# Fitting a minibinder to archaeal transcription factor E

How can a small protein grip a surface crowded with charge? This helical site on transcription factor E, from the TACK group of archaea, mixes arginine, lysine and glutamate with leucine and valine. A binder must cover nonpolar surface while leaving each charge with water or a partner.

All structures and binding outcomes here come from computer prediction rather than experiment.

Target sequence: MMYYDKESIEVLLRLILELCGEDAVKVVKVLLNEAEANDDTLAEKSGMRLNQVRRVLYDLLDKQLVVYKRDVDKERGYYIYTWSLNREGLREIIRERKRLVLARLKERLQYEEQNMFFACPNGCIKRMTFDKAMEQQFKCPLCGSMLQNFDNSKILNKLRLKIESLERDLAHR

Starting binder: DDDDDDDFEFIEMMAEWFAKEDGASEEEIKEVKKMVKALKKGKSVLKFPKLPYFFSIIILYYL

The two are predicted to dock like this:
């Protein structure tokens, strides 16, 4: 069994689904359990036809998601291909996506830090920025009540914690 | 328990933010909210529809 935890496996399989489709997910699931396998074993354990497995493997190879070893079957005189996950390549793709999430979190943090927010005391609408509230003369468009300052400190704290958590994750190997 | 509800609201807010920044329609935002609720219920991420910002939301959820 791979030493990925369940959450890491879910993220990996979703990445494979998005890049290479459902058939590739079936193949990668077998490679997670078997560590390495030839195409016959992959077909048997995934329940796919051999030609489908081969097309998936070459698609994964083209995207640098798998690697192979070639050996000679000396008794039969033909080549045997043994496939495995490109662990370093997959980890780097996931880390790149994590960097994108981090950038988005920092953008949101800046937005929350640079704005004041106002909300209807009756809960009619979601909060709005100061500029938007001023356009409506600080009156709720649904009930007409005076808009009140909305304290976004909980949002700020959660953003900062998630940014720190993701920065720590990206600093670990 | 109150921390769990606040965390869920935060994840939903950020998921909506990711979707809007990528040009999501109002209908796609409704799907995002359904997805976040399904994640809280432990549904596998493989069953969700293919949306461009979806992987970012999954990363955020599992942080």
């Amino acid at each position: 069994m791979m030493y990925y935890d369940k959450e890491s496996i879910e993220v990996l399989l979703r990445l494979i689904l998005e890049l290479c489709g459902e058939d590739a997910v079936k193949v990668v699931k077998v490679l997670l359990n078997e560590a390495e396998a030839n195409d016959d074993t992959l077909a048997e354990k995934s329940g796919m036809r051999l030609n489908q497995v081969r097309r998936v493997l070459y698609d994964l190879l083209d995207k640098q998601l798998v690697v192979y070893k070639r050996d000679v079957d000396k008794e039969r005189g033909y080549y045997i291909y043994t496939w495995s996950l490109n662990r370093e390549g997959l980890r780097e793709i996931i880390r790149e996506r994590k960097r994108l999430v981090l950038a988005r979190l920092k953008e949101r943090l800046q937005y929350e830090e640079q704005n004041m927010f106002f909300a209807c005391p009756n809960g009619c609408i979601k909060r709005m920025t100061f500029d938007k509230a001023m356009e409506q003369q600080f009156k709720c468009p649904l009930c007409g009540s005076m808009l009140q300052n909305f304290d976004n400190s909980k949002i700020l704290n959660k953003l900062r914690l998630k940014i720190e958590s993701l920065e720590r994750d990206l600093a670990h190997r | 328990d109150d921390d769990d509800d606040d965390d869920f609201e935060f994840i939903e807010m950020m998921a909506e933010w990711f979707a809007k920044e990528d040009g999501a329609s109002e209908e796609e935002i409704k799907e995002v909210k359904k997805m976040v609720k399904a994640l809280k219920k432990g549904k596998s991420v493989l069953k969700f529809p293919k949306l461009p910002y979806f992987f970012s939301i999954i990363i955020l959820y599992y942080l």

Each variant is built on the baseline, the best design so far, and compared with it. Replacements are always in the binder.

## 1. F18E

F18, in binder helix 1, rests against target V101 and R104, with a backbone hydrogen bond to the latter. What does glutamate do here?

Prediction: The variant scores below the baseline and is dropped. E18 forms a salt bridge with target R104 but loses V101, suggesting that the charge pair cannot repay the lost nonpolar packing.

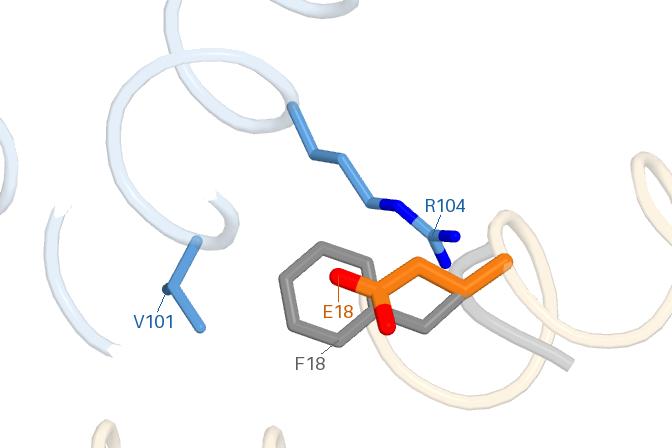
F18E beside target V101 and R104, with the old side chain gray, the new one orange and target residues blue. Here and below, any dashes link polar atoms that lie close in one sampled model; the text counts only contacts that most of the models share.

## 2. D22W and L60Q

Binder D22, in helix 1, forms a salt bridge with target R104, while L60, in helix 3, touches target L105. What follows from replacing both?

Prediction: Computed affinity decreases sharply, so the baseline stands. The binder cannot be placed reliably, leaving no contacts to interpret. Either replacement could be responsible.

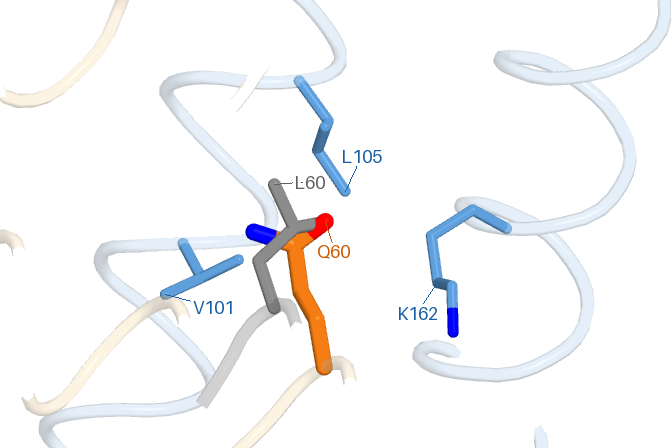
L60Q with target V101, L105 and K162.

## 3. F10R

In binder helix 1, F10 lies against target K158, L159 and K162. How does arginine compare?

Prediction: It scores far below the baseline and is discarded. No dependable binding arrangement emerges, though repulsion from the target's lysines is a plausible cause.

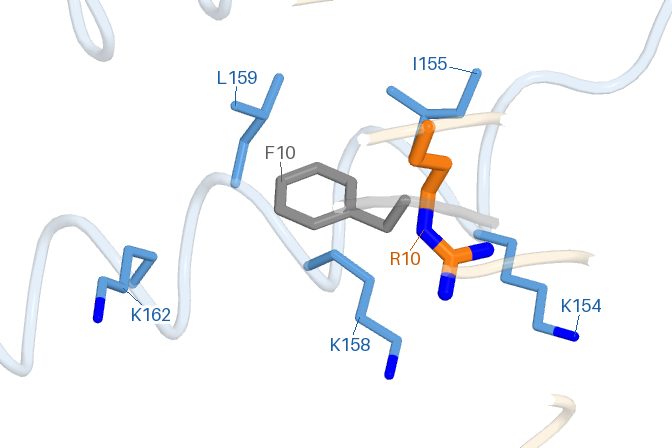
F10R with target K158, L159 and K162.

## 4. L46F

L46, in the binder's loop, meets target L13 and L17. What happens with an aromatic ring?

Prediction: Modelled affinity is about unchanged, and the baseline stays. F46 meets the same leucines, so this patch apparently accepts either hydrophobic shape.

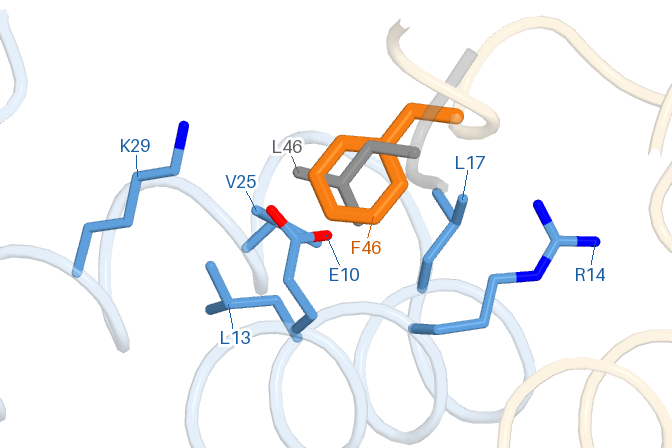
L46F near target L13 and L17.

## 5. P49L

Binder loop residue P49 makes a backbone hydrogen bond with target R14. How does leucine fare?

Prediction: The variant scores roughly level and is not kept. L49 retains the bond and adds packing against target L13, R14 and L17. Losses elsewhere, including binder V45's bond to target R14, may offset this.

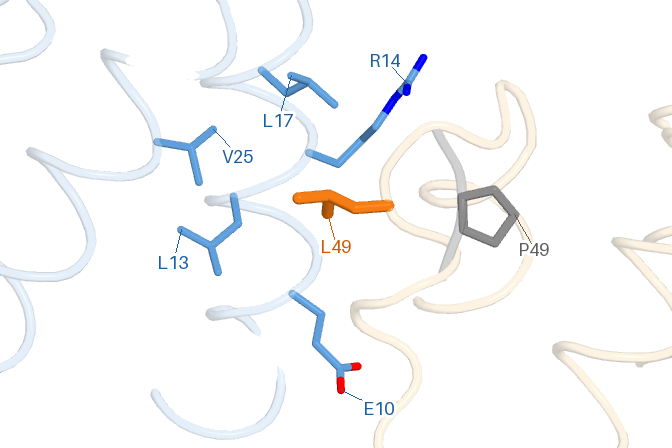
P49L near target L13, R14 and L17, with the old binder laid onto the new pose.

## 6. L46K and F55P

Binder L46 touches target L13 and L17, and F55, in helix 3, covers target V11, R14, L15 and R97. What do lysine and proline change?

Prediction: Expected affinity hardly moves, leaving the baseline in place. K46 only grazes target R14, while P55 keeps all its partners except V11. Binder I58 and I59 now reach that valine, perhaps compensating.

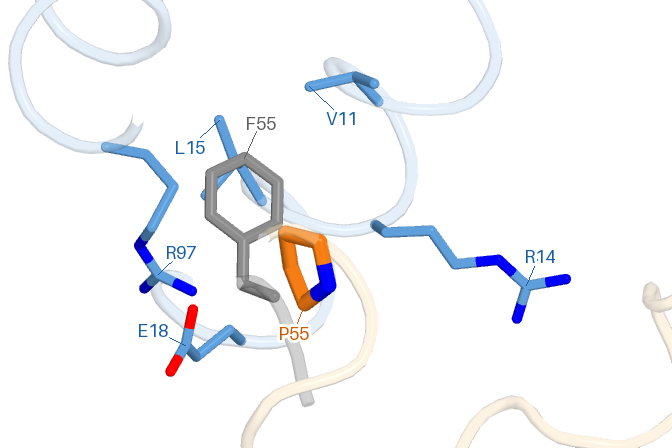
F55P with target V11, R14, L15 and R97.

## 7. W17Y and F18E

In binder helix 1, W17 contacts target E107, R108 and Y111, and F18 contacts target V101 and R104. What if both change?

Prediction: The pair scores far below the baseline and is dropped. No trustworthy pose is found. F18E was unfavorable alone and probably contributes, but contacts cannot explain the larger fall.

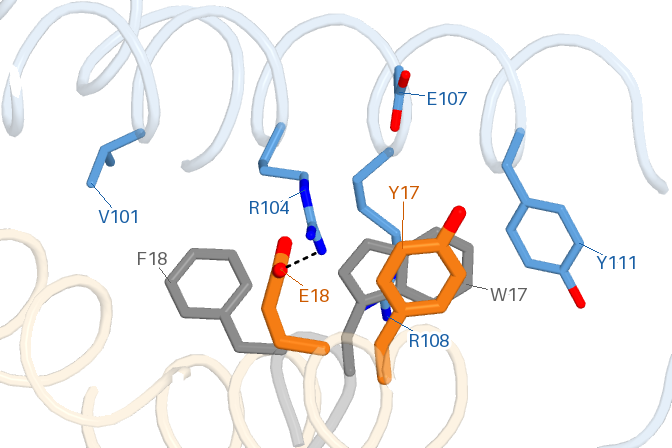
W17Y and F18E with target V101, R104, E107, R108 and Y111.

## 8. I58E and Y62F

Along binder helix 3, I58 leans on target R14 and Y62 on target E7. What comes of adding a charge and removing a hydroxyl?

Prediction: The result is about even, and neither is retained. E58 merely brushes target V11, which F62 now packs against. A new salt bridge between binder E21 and target R104 may balance the lost contacts.

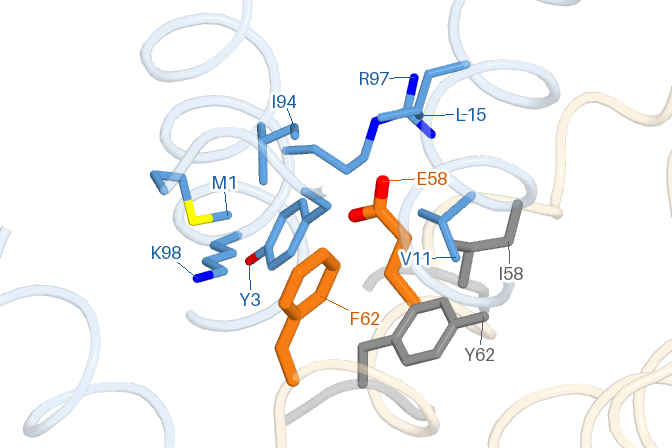
I58E and Y62F near target V11, L15 and R97, with the old binder laid onto the new pose.

## 9. S44Q

Binder loop residue S44 hydrogen-bonds to target E10. How does a longer polar side chain do?

Prediction: Computed affinity decreases, so serine stays. Q44 finds no lasting target partner, possibly because glutamine is too long and flexible for this bond.

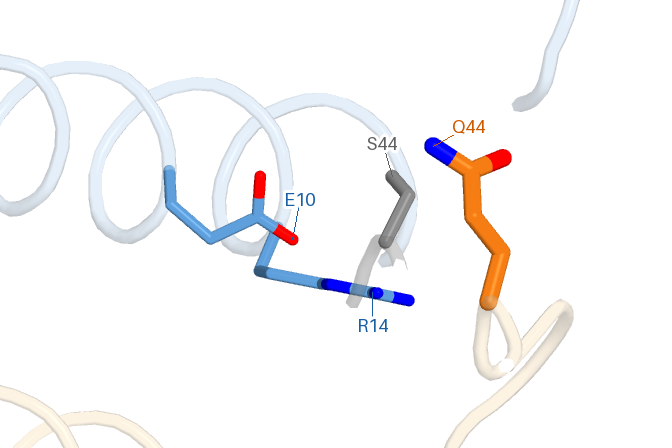
S44Q beside target E10 and R14.

## 10. F10V and W17D

Binder F10 covers target K158, L159 and K162, while W17 covers target E107, R108 and Y111. What happens without these rings?

Prediction: The variant scores about level with the baseline, which remains. V10 touches only target K158, but D17 forms a salt bridge with target R108, as does binder E21 with target R104. These pairs may make up for the reduced packing.

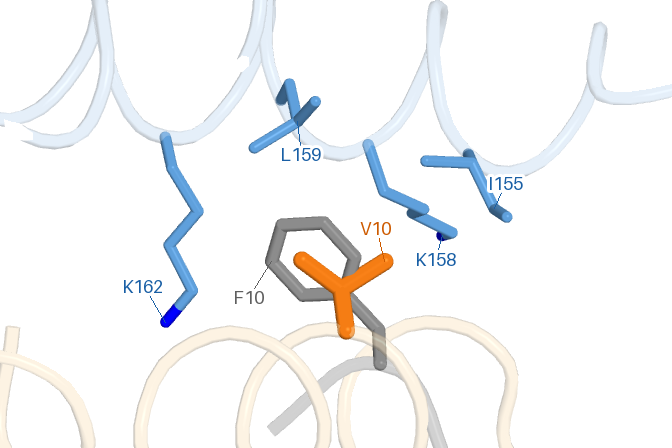
F10V with target K158, L159 and K162.

## 11. D22Y and I59Y

Binder D22 pairs with target R104, and I59, in helix 3, sits against target R97, K98 and V101. What do two tyrosines bring?

Prediction: Modelled affinity stays much the same, and neither carries forward. Y22 has no stable contact, while Y59 touches target K98, V101 and L166 and hydrogen-bonds to target D169. Binder E21 pairs with target R104, perhaps standing in for D22.

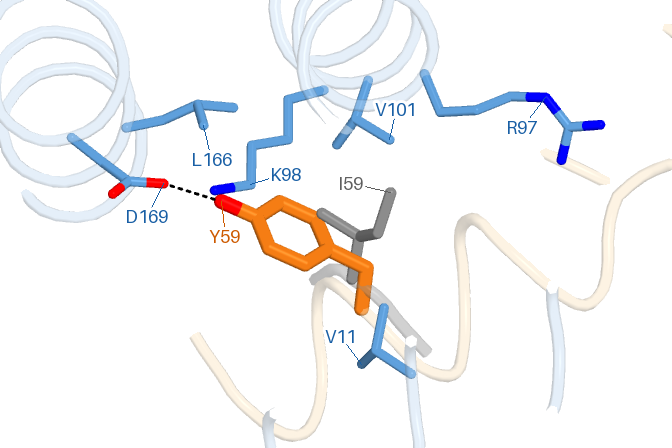
I59Y with target K98, V101, L166 and D169.

## 12. W17Y and L51N

Binder W17 lies across target E107, R108 and Y111, whereas loop residue L51 scarcely reaches target R14. How does this combination fare?

Prediction: It scores above the baseline and takes its place. Y17 packs against target R104 and R108, and N51 gains a backbone hydrogen bond with target E18. Binder L60 and Y62 add hydrogen bonds to target K162 and E10, respectively. These bonds may explain the gain, but neither replacement can be credited alone.

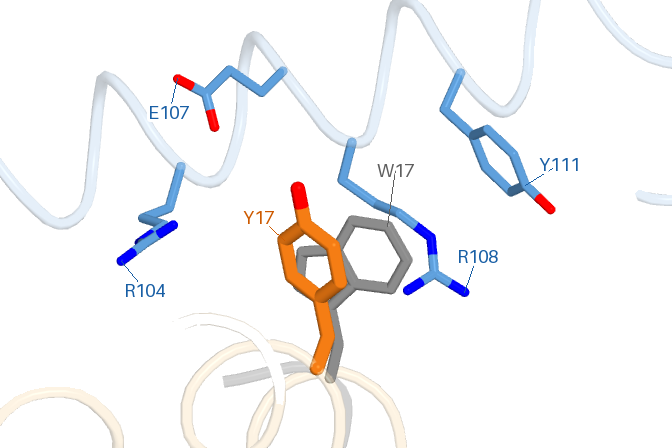
W17Y with target R104, E107, R108 and Y111.

## 13. P49F

In the new baseline, binder P49 still has its backbone bond with target R14. What does phenylalanine do?

Prediction: Expected affinity decreases steeply, and proline stays. F49 keeps the bond and contacts target L13, R14, L17 and V25, but binder V45 loses its hold on target E10 and R14. Since leucine was tolerated earlier, the bulkier ring may displace the loop.

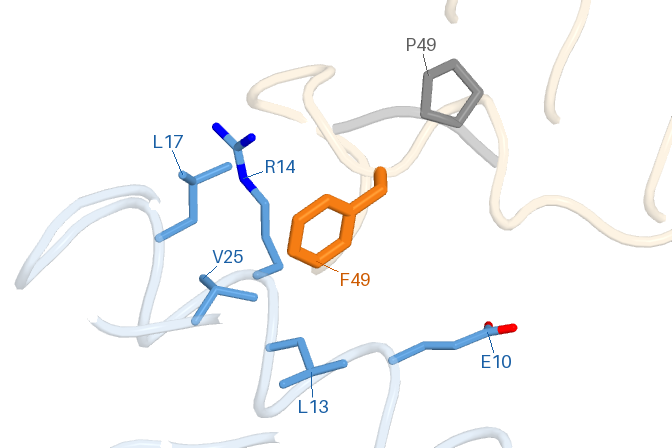
P49F near target L13, R14, L17 and V25, with the old binder laid onto the new pose.

## 14. S56W

S56, in binder helix 3, makes only glancing contact with target V101. What is the effect of tryptophan?

Prediction: The variant scores below the baseline and is set aside. W56 reaches target L100, V101 and R104, but binder Y17 loses target R104 and binder F18 loses target V101. The ring probably competes with helix 1.

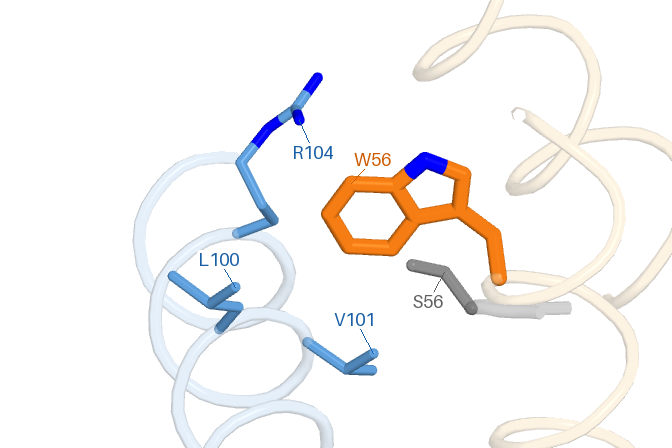
S56W with target L100, V101 and R104.

## 15. I11L

I11, in binder helix 1, has no persistent target contact. How does its isomer leucine compare?

Prediction: Computed affinity increases, making this the baseline. L11 has no persistent target contact either, so the interface offers no explanation. Leucine's greater preference for helices might stabilize the binder.

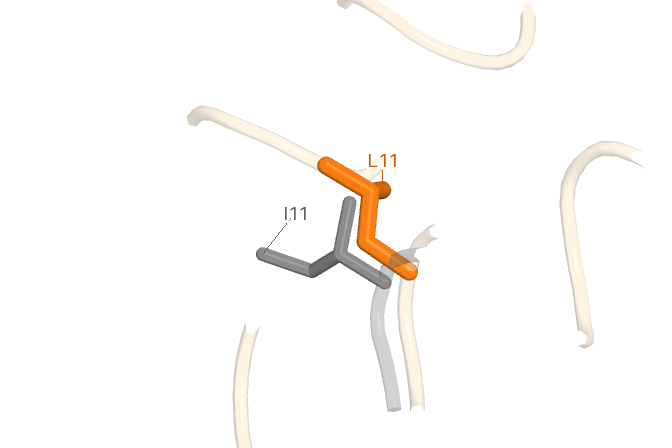
I11L, with no target residue close enough to draw.

## 16. S56W and L63I

Binder S56 skims target R97 and V101. The binder's terminal L63 touches target L166 and has a backbone hydrogen bond with target K162. What happens when both change?

Prediction: The pair scores below the baseline and is not adopted. W56 contacts target L100 and V101, while I63 keeps target L166 but loses the bond. S56W was unfavorable alone and may be again, although L63I could contribute.

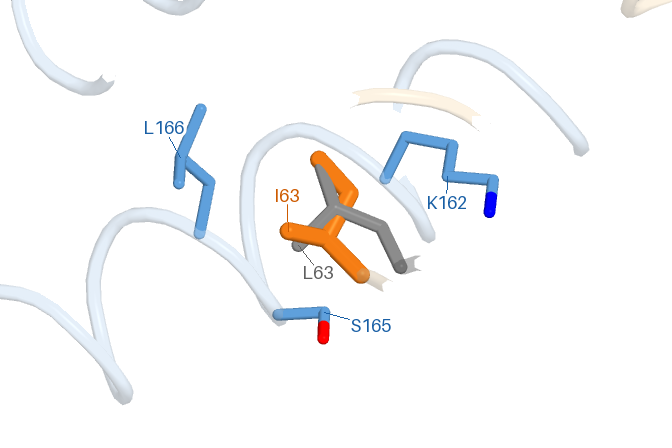
L63I with target K162, S165 and L166.

## The resulting design

The best design carries I11L, W17Y and L51N. It scores far above the start, and its interface is predicted with confidence.

Final binder: DDDDDDDFEFLEMMAEYFAKEDGASEEEIKEVKKMVKALKKGKSVLKFPKNPYFFSIIILYYL

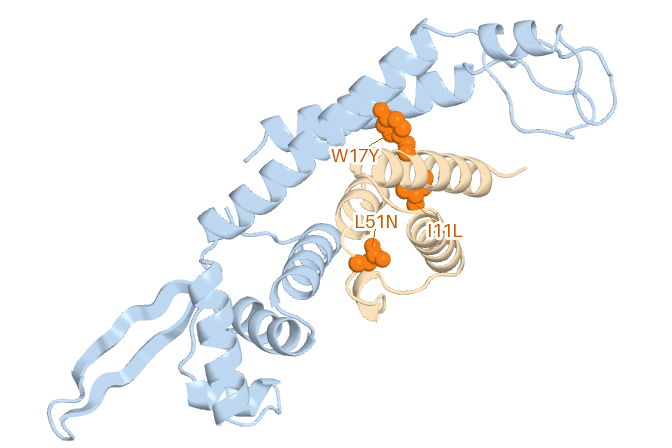
The final complex, with the target pale blue, the binder pale orange and side chains that differ from the start as orange spheres.

## What this target wants

In binder helix 1, the predictions favor nonpolar packing flanked by acids. F10, M13, M14 and F18 cover target V101, L105, I155, L159 and neighboring basic side chains, while D6, D7 and D22 pair with target K154, K158 and R104. Tyrosine at 17 is favored in company with F18 and N51, as is leucine at 11, away from the interface.

In the binder's loop, they favor backbone hydrogen bonds, from V45, F48 and P49 to target R14 and from N51 to target E18. From helix 3 onward, binder F54, F55, I58, I59, L60, Y62 and L63 supply a largely hydrophobic face, though several of these positions tolerate change in paired variants.

The predictions argue against arginine at binder position 10, glutamate at 18, glutamine at 44, phenylalanine at 49, tryptophan at 56, and D22W combined with L60Q. Above all, they favor preserving existing contacts over adding bulk that displaces them.